Antibody mutations at the surface of a bacterial plasmid maintenance system killer protein

An arginine on a helix of the target, the bacterial plasmid maintenance system killer protein, pairs with two glutamates of the starting antibody Fv. The site also includes a hydrophobic patch and several polar loops. All structures and outcomes here are computed, so each change in binding is a prediction and not a measurement.

Target: MIQSFRSKETAKIFEGRFSRKFPRDIQQRALNKLRLIASVTQLETLKVPPSNHLEALRGDRTGQHSIRINQQWRICFIWKDGNAHDAEIIDYH

Starting Fv: VH: EVQLVQSGAEVKKPGASVKVSCKASGYIFTYYQMHWVRQAPGQGLEWIGGIVTAYNVPYYRRKFQGRVTMTADTSTSTVYMELSSLRSEDTAVYYCARLHEDEDTLIEFFDYWGQGTLVTVSS VL: DVQVTQSPSSLSASVGDRVTITCRSSQSLLSSNGGNFLSWYLHKPGKAPQLLIYDASKRASGVPDRFSGSGSGTDFTLTISSLQPEDFATYYCLQNLFQQWTFGQGTKVEIK

This is the structural model for those sequences.
Amino acid sequence: MIQSFRSKETAKIFEGRFSRKFPRDIQQRALNKLRLIASVTQLETLKVPPSNHLEALRGDRTGQHSIRINQQWRICFIWKDGNAHDAEIIDYH
Amino acid sequence: EVQLVQSGAEVKKPGASVKVSCKASGYIFTYYQMHWVRQAPGQGLEWIGGIVTAYNVPYYRRKFQGRVTMTADTSTSTVYMELSSLRSEDTAVYYCARLHEDEDTLIEFFDYWGQGTLVTVSS
Amino acid sequence: DVQVTQSPSSLSASVGDRVTITCRSSQSLLSSNGGNFLSWYLHKPGKAPQLLIYDASKRASGVPDRFSGSGSGTDFTLTISSLQPEDFATYYCLQNLFQQWTFGQGTKVEIK
Repeated sequence: MIQSFRSKETAKIFEGRFSRKFPRDIQQRALNKLRLIASVTQLETLKVPPSNHLEALRGDRTGQHSIRINQQWRICFIWKDGNAHDAEIIDYH
Repeated sequence: EVQLVQSGAEVKKPGASVKVSCKASGYIFTYYQMHWVRQAPGQGLEWIGGIVTAYNVPYYRRKFQGRVTMTADTSTSTVYMELSSLRSEDTAVYYCARLHEDEDTLIEFFDYWGQGTLVTVSS
Repeated sequence: DVQVTQSPSSLSASVGDRVTITCRSSQSLLSSNGGNFLSWYLHKPGKAPQLLIYDASKRASGVPDRFSGSGSGTDFTLTISSLQPEDFATYYCLQNLFQQWTFGQGTKVEIK
């Protein structure tokens, strides 16, 4: 489950609503990836498919993980007790 | 060798349900989505929906929402599509297709297809 | 919803002819990171569809060199440089950048 979102715009995407803050062409992929995060109880499951590029983040985001929407955009989140917290769509280029 | 083998032809009456299977082999089943596409007689190809096999998370074309159910069984590498409340216009050949995702561009396309399953809905 | 329109609906050609088929999308299929979410398929009666081209222009493995794709954004073309007897089929484009995923209506290529 996703227990919280770090941004209102990410929450709008998860609700199936259009966001003016993100490119139109990534929003369905972002929703699909958020649904995958919401569906799992084990972080390891998100290693599949490999294109997710599940990654433990470093530096300012130590304690967070990410999966890729595409080469530029990611979803970052904190994994705790089988749930995602503070999920956020991030421009990562 | 990648293979997608579908269940045999079905004849159904209007109002019934049909469940078509698609058994995958020759690749890592959970690494790819499986989609369903149909062709009614004299018509073009029509996308029905797909399923993220590793998660058992489906998504459906709006037209079929409420009548279609897709499931994945990772233990048998098999995807199922069930279509309920059948109508005569549901008569079609139903194909499963593997969705490939390019690791760099994330472009998606159907690279392998099942042989097709004829579903006939008649009174 | 995104509309994808193929042209022509059918054509007749001789072996050796150059054939072109167009696919036009109501919205750009070029993603913000590059790449066109447009693929081409060949379908013969009684057989499964077969991938020919993905990313608008990239040939799938095992597809002969006579098949080529071009275009970007909204306008795309499939070209068969020298039509062979086995190329008698119906050809479909698919857009899958936006839900609902949409096939073109198809182009039937008949050998004279």

Antibody residues carry H: for the heavy chain or L: for the light chain, target residues have no prefix, and numbering is sequential along each chain. The arginine is Arg29, and its partners are H:Glu101 and H:Glu108. Each round is built on and compared with the reference, the best design so far, which at first is the starting Fv.

Round 1 makes L:S32R in CDR-L1, and the design ranks worse. L:Ser32 hydrogen-bonds to Asp25 through both its backbone and its side chain. Arginine trades these bonds for a salt bridge to Asp25 and contact with Pro23, while neighboring L:Asn33 loses Asn70. The charge pair apparently does not make up for the serine's close fit.

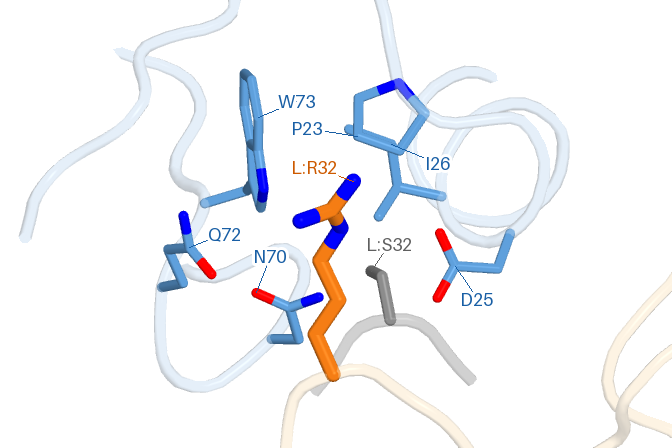
L:S32R beside Pro23 and Asp25, with the old side chain in gray, the new one in orange and target residues in blue. Here and below, any dashes link polar atoms that lie close in one sampled model; a bond that most other predictions lack is treated as absent in the text.

Round 2 combines H:E108R in CDR-H3 with L:N33P in CDR-L1, and the modelled interface deteriorates sharply. In the reference, H:Glu108 pairs with Arg29 and L:Asn33 lies against Asn70. The mutant cannot be placed reliably on the target. Repulsion between arginines or a proline-distorted loop could each be responsible.

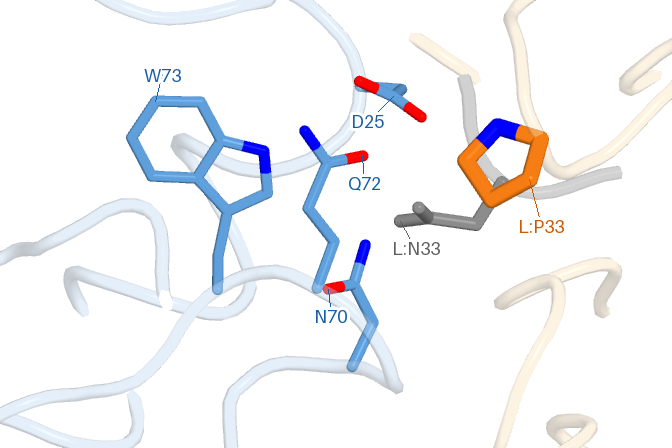
L:N33P near Asp25, Asn70 and Gln72.

In round 3, H:Y55G in CDR-H2 is predicted to bind far worse. H:Tyr55 rests against Leu36, Val40, Thr45, Leu46 and Val48, and hydrogen-bonds to Asn52 and the backbones of Thr45 and Val48. Glycine has no side chain to cover this largely hydrophobic patch, which probably explains why no dependable pose emerges.

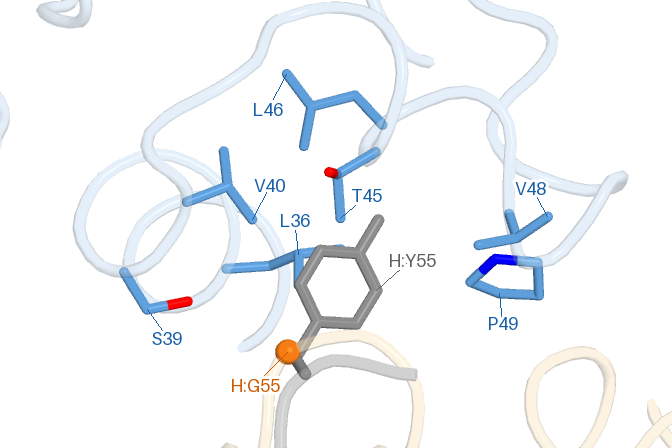
H:Y55G facing Leu36, Val40, Thr45, Leu46 and Val48.

Round 4 pairs H:Y31N in CDR-H1 with L:S32K, and the predicted effect is strongly negative. H:Tyr31 covers Val48 and Pro50, whereas asparagine only grazes Val48 and Pro49. The lysine gives up the serine's bonds to Asp25 for one to Gln72. Both positions lose contacts, so the cost cannot be assigned to either alone.

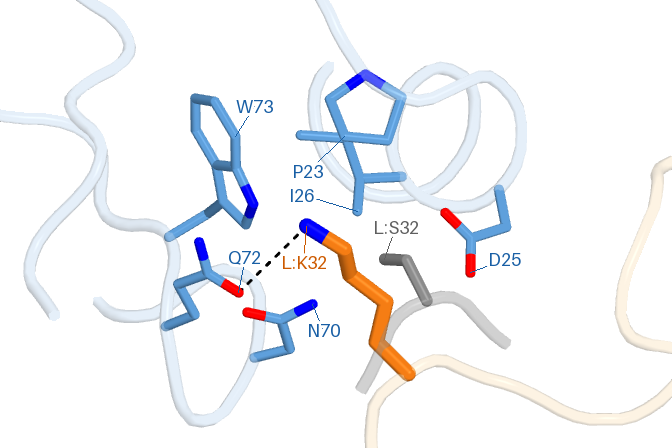
L:S32K with Asp25, Asn70 and Gln72.

With H:Y55V, round 5 ranks far worse, and the position of the antibody on the target is uncertain. Valine is hydrophobic, but it is presumably too short to span the patch from Leu36 to Val48, and it has no hydroxyl for hydrogen bonding.

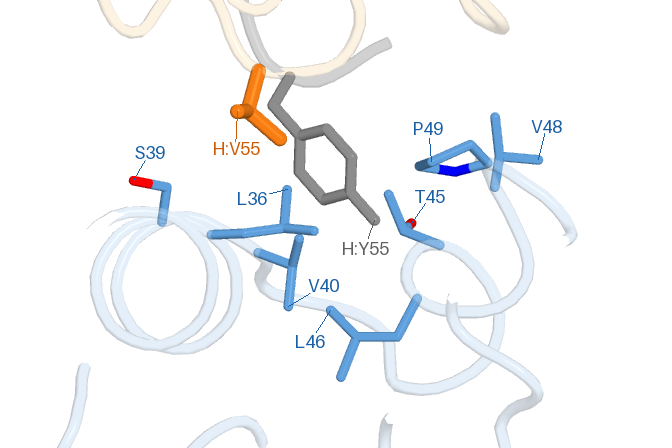
H:Y55V beside Leu36, Val40 and Val48.

Round 6 tries H:Y55A, which is expected to reduce affinity. The tyrosine's network shrinks to faint contact with Leu36, Ser39 and Val40, and H:Val52 also loses Leu36. The contacts do not explain why alanine costs less than glycine or valine.

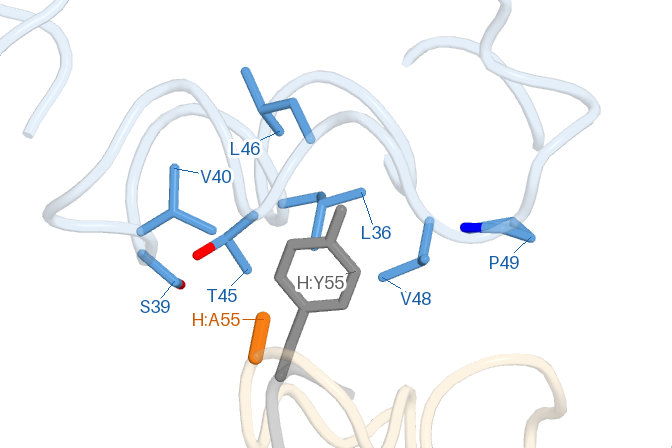
H:Y55A beside Leu36, Ser39 and Val40.

The mutation in round 7 is L:N33Y, and its predicted effect is negative. Tyrosine lies against Asn70 just as asparagine does. The ring finds no additional partner, and its bulk may be awkward beside this polar target loop.

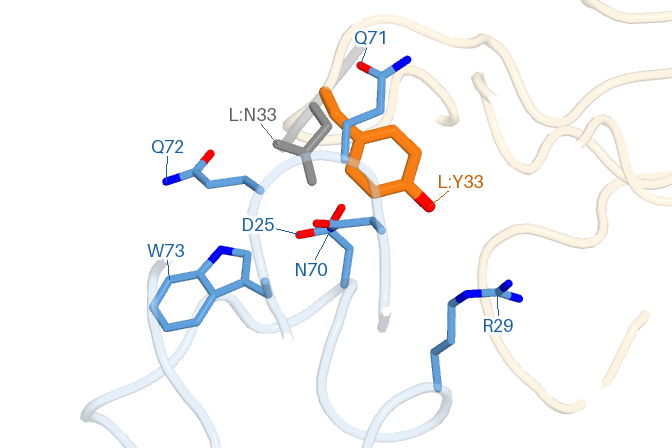
L:N33Y next to Asn70, Gln71 and Gln72.

Round 8 makes L:N33D, and the modelled interface improves. Aspartate keeps the Asn70 contact, reaches Gln71 and hydrogen-bonds to its backbone. Elsewhere, H:Glu101 settles against Ser51 and H:Leu106 loses Arg29. A small hydrogen-bond acceptor seems to suit this loop better than a ring does. This design becomes the reference.

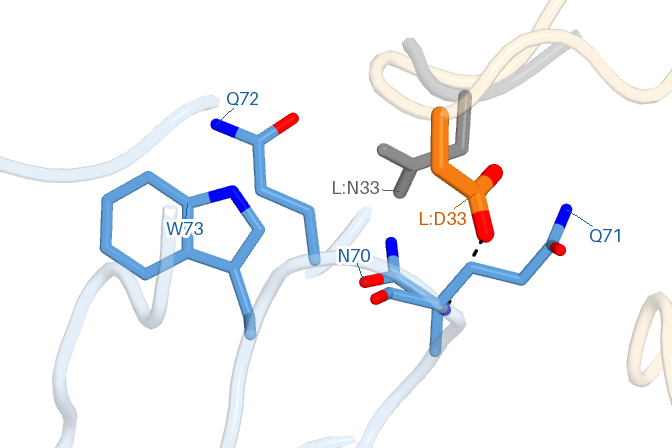
L:N33D at the target segment from Asn70 to Trp73.

In round 9, L:S31Y in CDR-L1 ranks worse. L:Ser31 only brushes Asp25, while tyrosine presses against Asp25, Ile26 and Asn70 and hydrogen-bonds to Asn70. Other contacts shift too: H:Glu103 gains Ser51 and His53, and H:Leu106 regains Arg29. However, H:Glu108 loses its salt bridge to Arg29, H:Glu101 its packing with Ser51, and L:Ser32 a contact with Pro23. These losses may outweigh the gains.

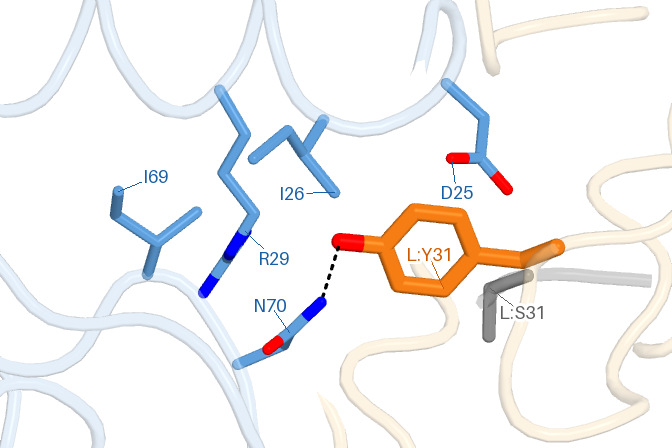
L:S31Y among Asp25, Ile26, Arg29 and Asn70.

Round 10 brings H:L106F in CDR-H3 together with L:Q99N in CDR-L3, and the pair is expected to enhance affinity. H:Leu106 contacts only Asn70, whereas phenylalanine spreads across Ser51, Arg68, Ile69, Asn70 and Gln71. L:Asn99 keeps the glutamine's contact with Gln28. H:Glu103 also gains Pro50 and Ser51, and the L:Ser28 backbone bonds to Arg24, though L:Asp33 no longer rests against Gln71. The ring's broader coverage is a plausible cause, but neither mutation is tested alone. Both join the reference.

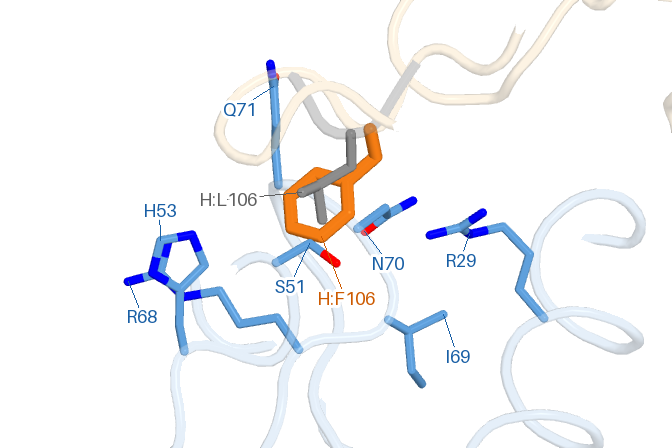
H:L106F with Ser51 and the target segment from Arg68 to Gln71.

H:D104E in CDR-H3, the mutation of round 11, leaves the ranking essentially unchanged. Either residue bonds to Gln71 through its own backbone, so side-chain length probably matters little. H:Glu103 loses its Ser51 contact, and the reference keeps H:Asp104.

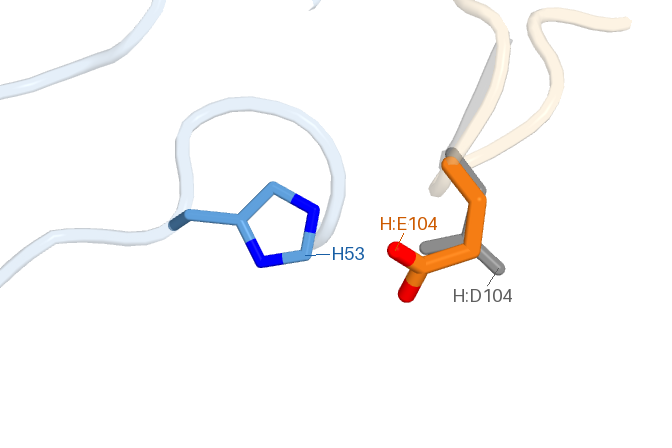
H:D104E near His53.

Round 12 makes H:Y55M, and the design is predicted to bind far worse. Methionine lies along Arg35, Leu36 and Ser39, leaving Val40, Thr45, Leu46 and Val48 and making none of the tyrosine's hydrogen bonds. H:Val52 and H:Val57 both lose Leu36, although L:Asp33 regains its packing with Gln71. Even a long hydrophobic side chain appears unable to replace the ring and its hydroxyl.

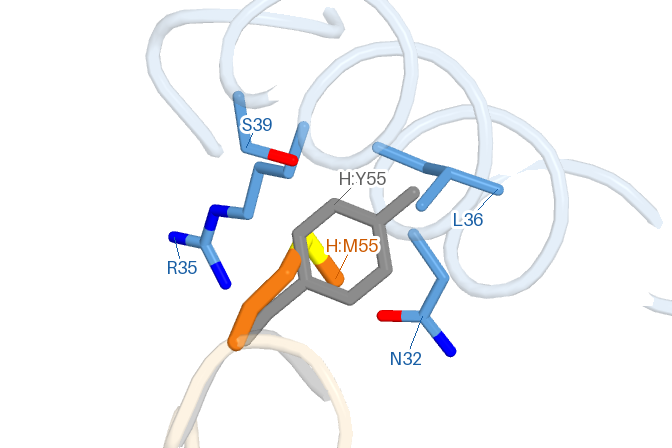
H:Y55M near Arg35, Leu36 and Ser39, with the old antibody laid onto the new pose.

In round 13, L:G35Y in CDR-L1 has a roughly neutral predicted effect. Glycine has no steady target contact, while tyrosine touches Gln71 and hydrogen-bonds to it. L:Asp33 also gains packing with Gln71, and the H:Pro58 backbone bonds to Arg35. In exchange, L:Ser28 loses its bond to Arg24 and L:Phe37 its contact with Asp25. The changes seem to cancel, and the mutation is not kept.

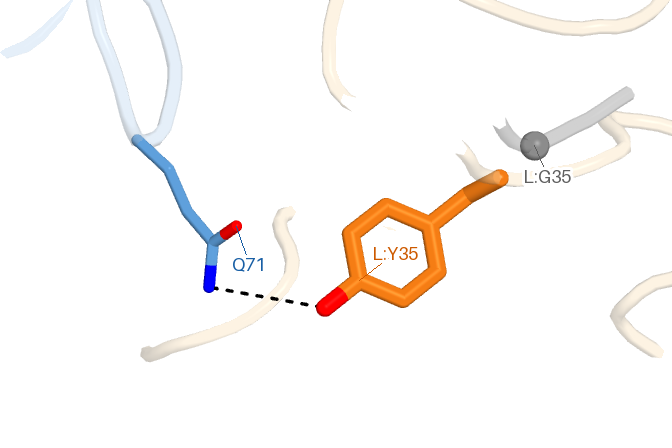
L:G35Y beside Gln71.

Round 14 introduces H:V52F in CDR-H2, which ranks better. Valine reaches only Leu36, and phenylalanine keeps that contact while adding Asn32, one helical turn away. The ring probably helps by covering more of the helix without displacing other contacts. It is carried into the reference.

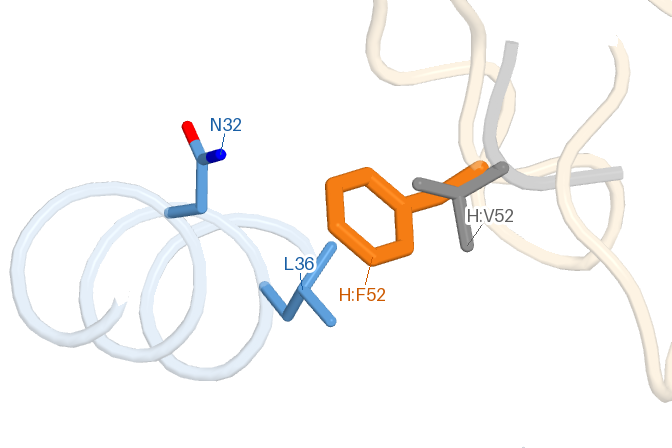
H:V52F alongside Asn32 and Leu36.

With H:E101Y in CDR-H3, round 15 sees the modelled interface deteriorate. Tyrosine still touches Ser51, but lacks the glutamate's hydrogen bond to it and the salt bridge to Arg29. L:Leu97 leaves Asp25 and makes a backbone bond to Arg29, L:Asn99 also meets Arg29, and H:Tyr55 picks up a bond to Asn52. These uncharged contacts apparently do not compensate for the lost charge pair, so H:Glu101 stays.

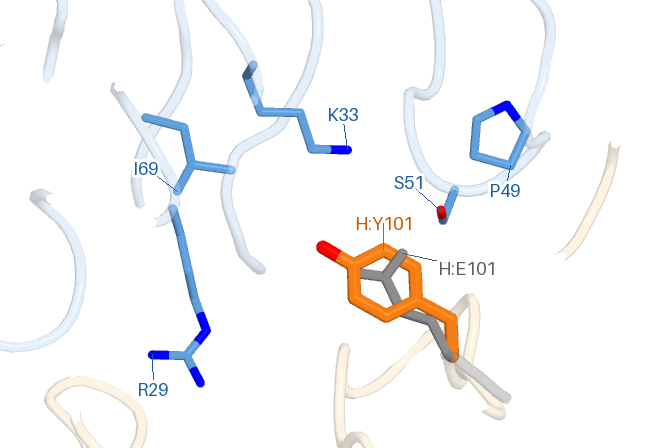
H:E101Y near Arg29, Lys33 and Ser51.

The best design overall is that of round 14, carrying H:V52F, H:L106F, L:N33D and L:Q99N. It ranks far better than the starting Fv, and its interface is predicted with confidence.

Final Fv: VH: EVQLVQSGAEVKKPGASVKVSCKASGYIFTYYQMHWVRQAPGQGLEWIGGIFTAYNVPYYRRKFQGRVTMTADTSTSTVYMELSSLRSEDTAVYYCARLHEDEDTFIEFFDYWGQGTLVTVSS VL: DVQVTQSPSSLSASVGDRVTITCRSSQSLLSSDGGNFLSWYLHKPGKAPQLLIYDASKRASGVPDRFSGSGSGTDFTLTISSLQPEDFATYYCLQNLFNQWTFGQGTKVEIK

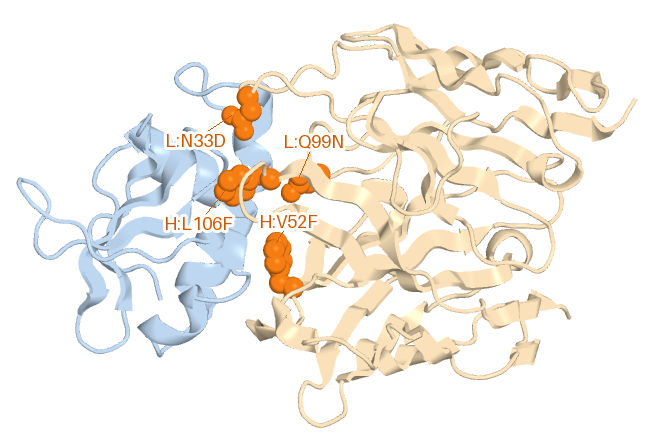
The final complex, with the target in pale blue, the antibody in pale orange and side chains that differ from the start as orange spheres.

Against this target, the predictions favor aromatic coverage from the heavy chain. H:Tyr55 is the clearest case, spanning the patch from Leu36 to Val48 and hydrogen-bonding to the target backbone, and glycine, alanine, valine and methionine all fall short there. H:Phe52 suits the helix at Asn32 and Leu36. H:Tyr31 over Val48 and Pro50, and H:Phe106 across Ser51 and Arg68 to Gln71, fit the same pattern, though their evidence comes from paired mutations.

At the polar parts of the site, the predictions favor acidic or small side chains: H:Glu101, and probably H:Glu108, facing Arg29, L:Ser32 at Asp25, and L:Asp33 beside Asn70 and Gln71. They disfavor removing negative charge near Arg29, replacing L:Ser32 with a long basic residue, and putting tyrosine in place of L:Ser31 or L:Asn33. Extra contacts at one position are not expected to help when they cost important pairings elsewhere.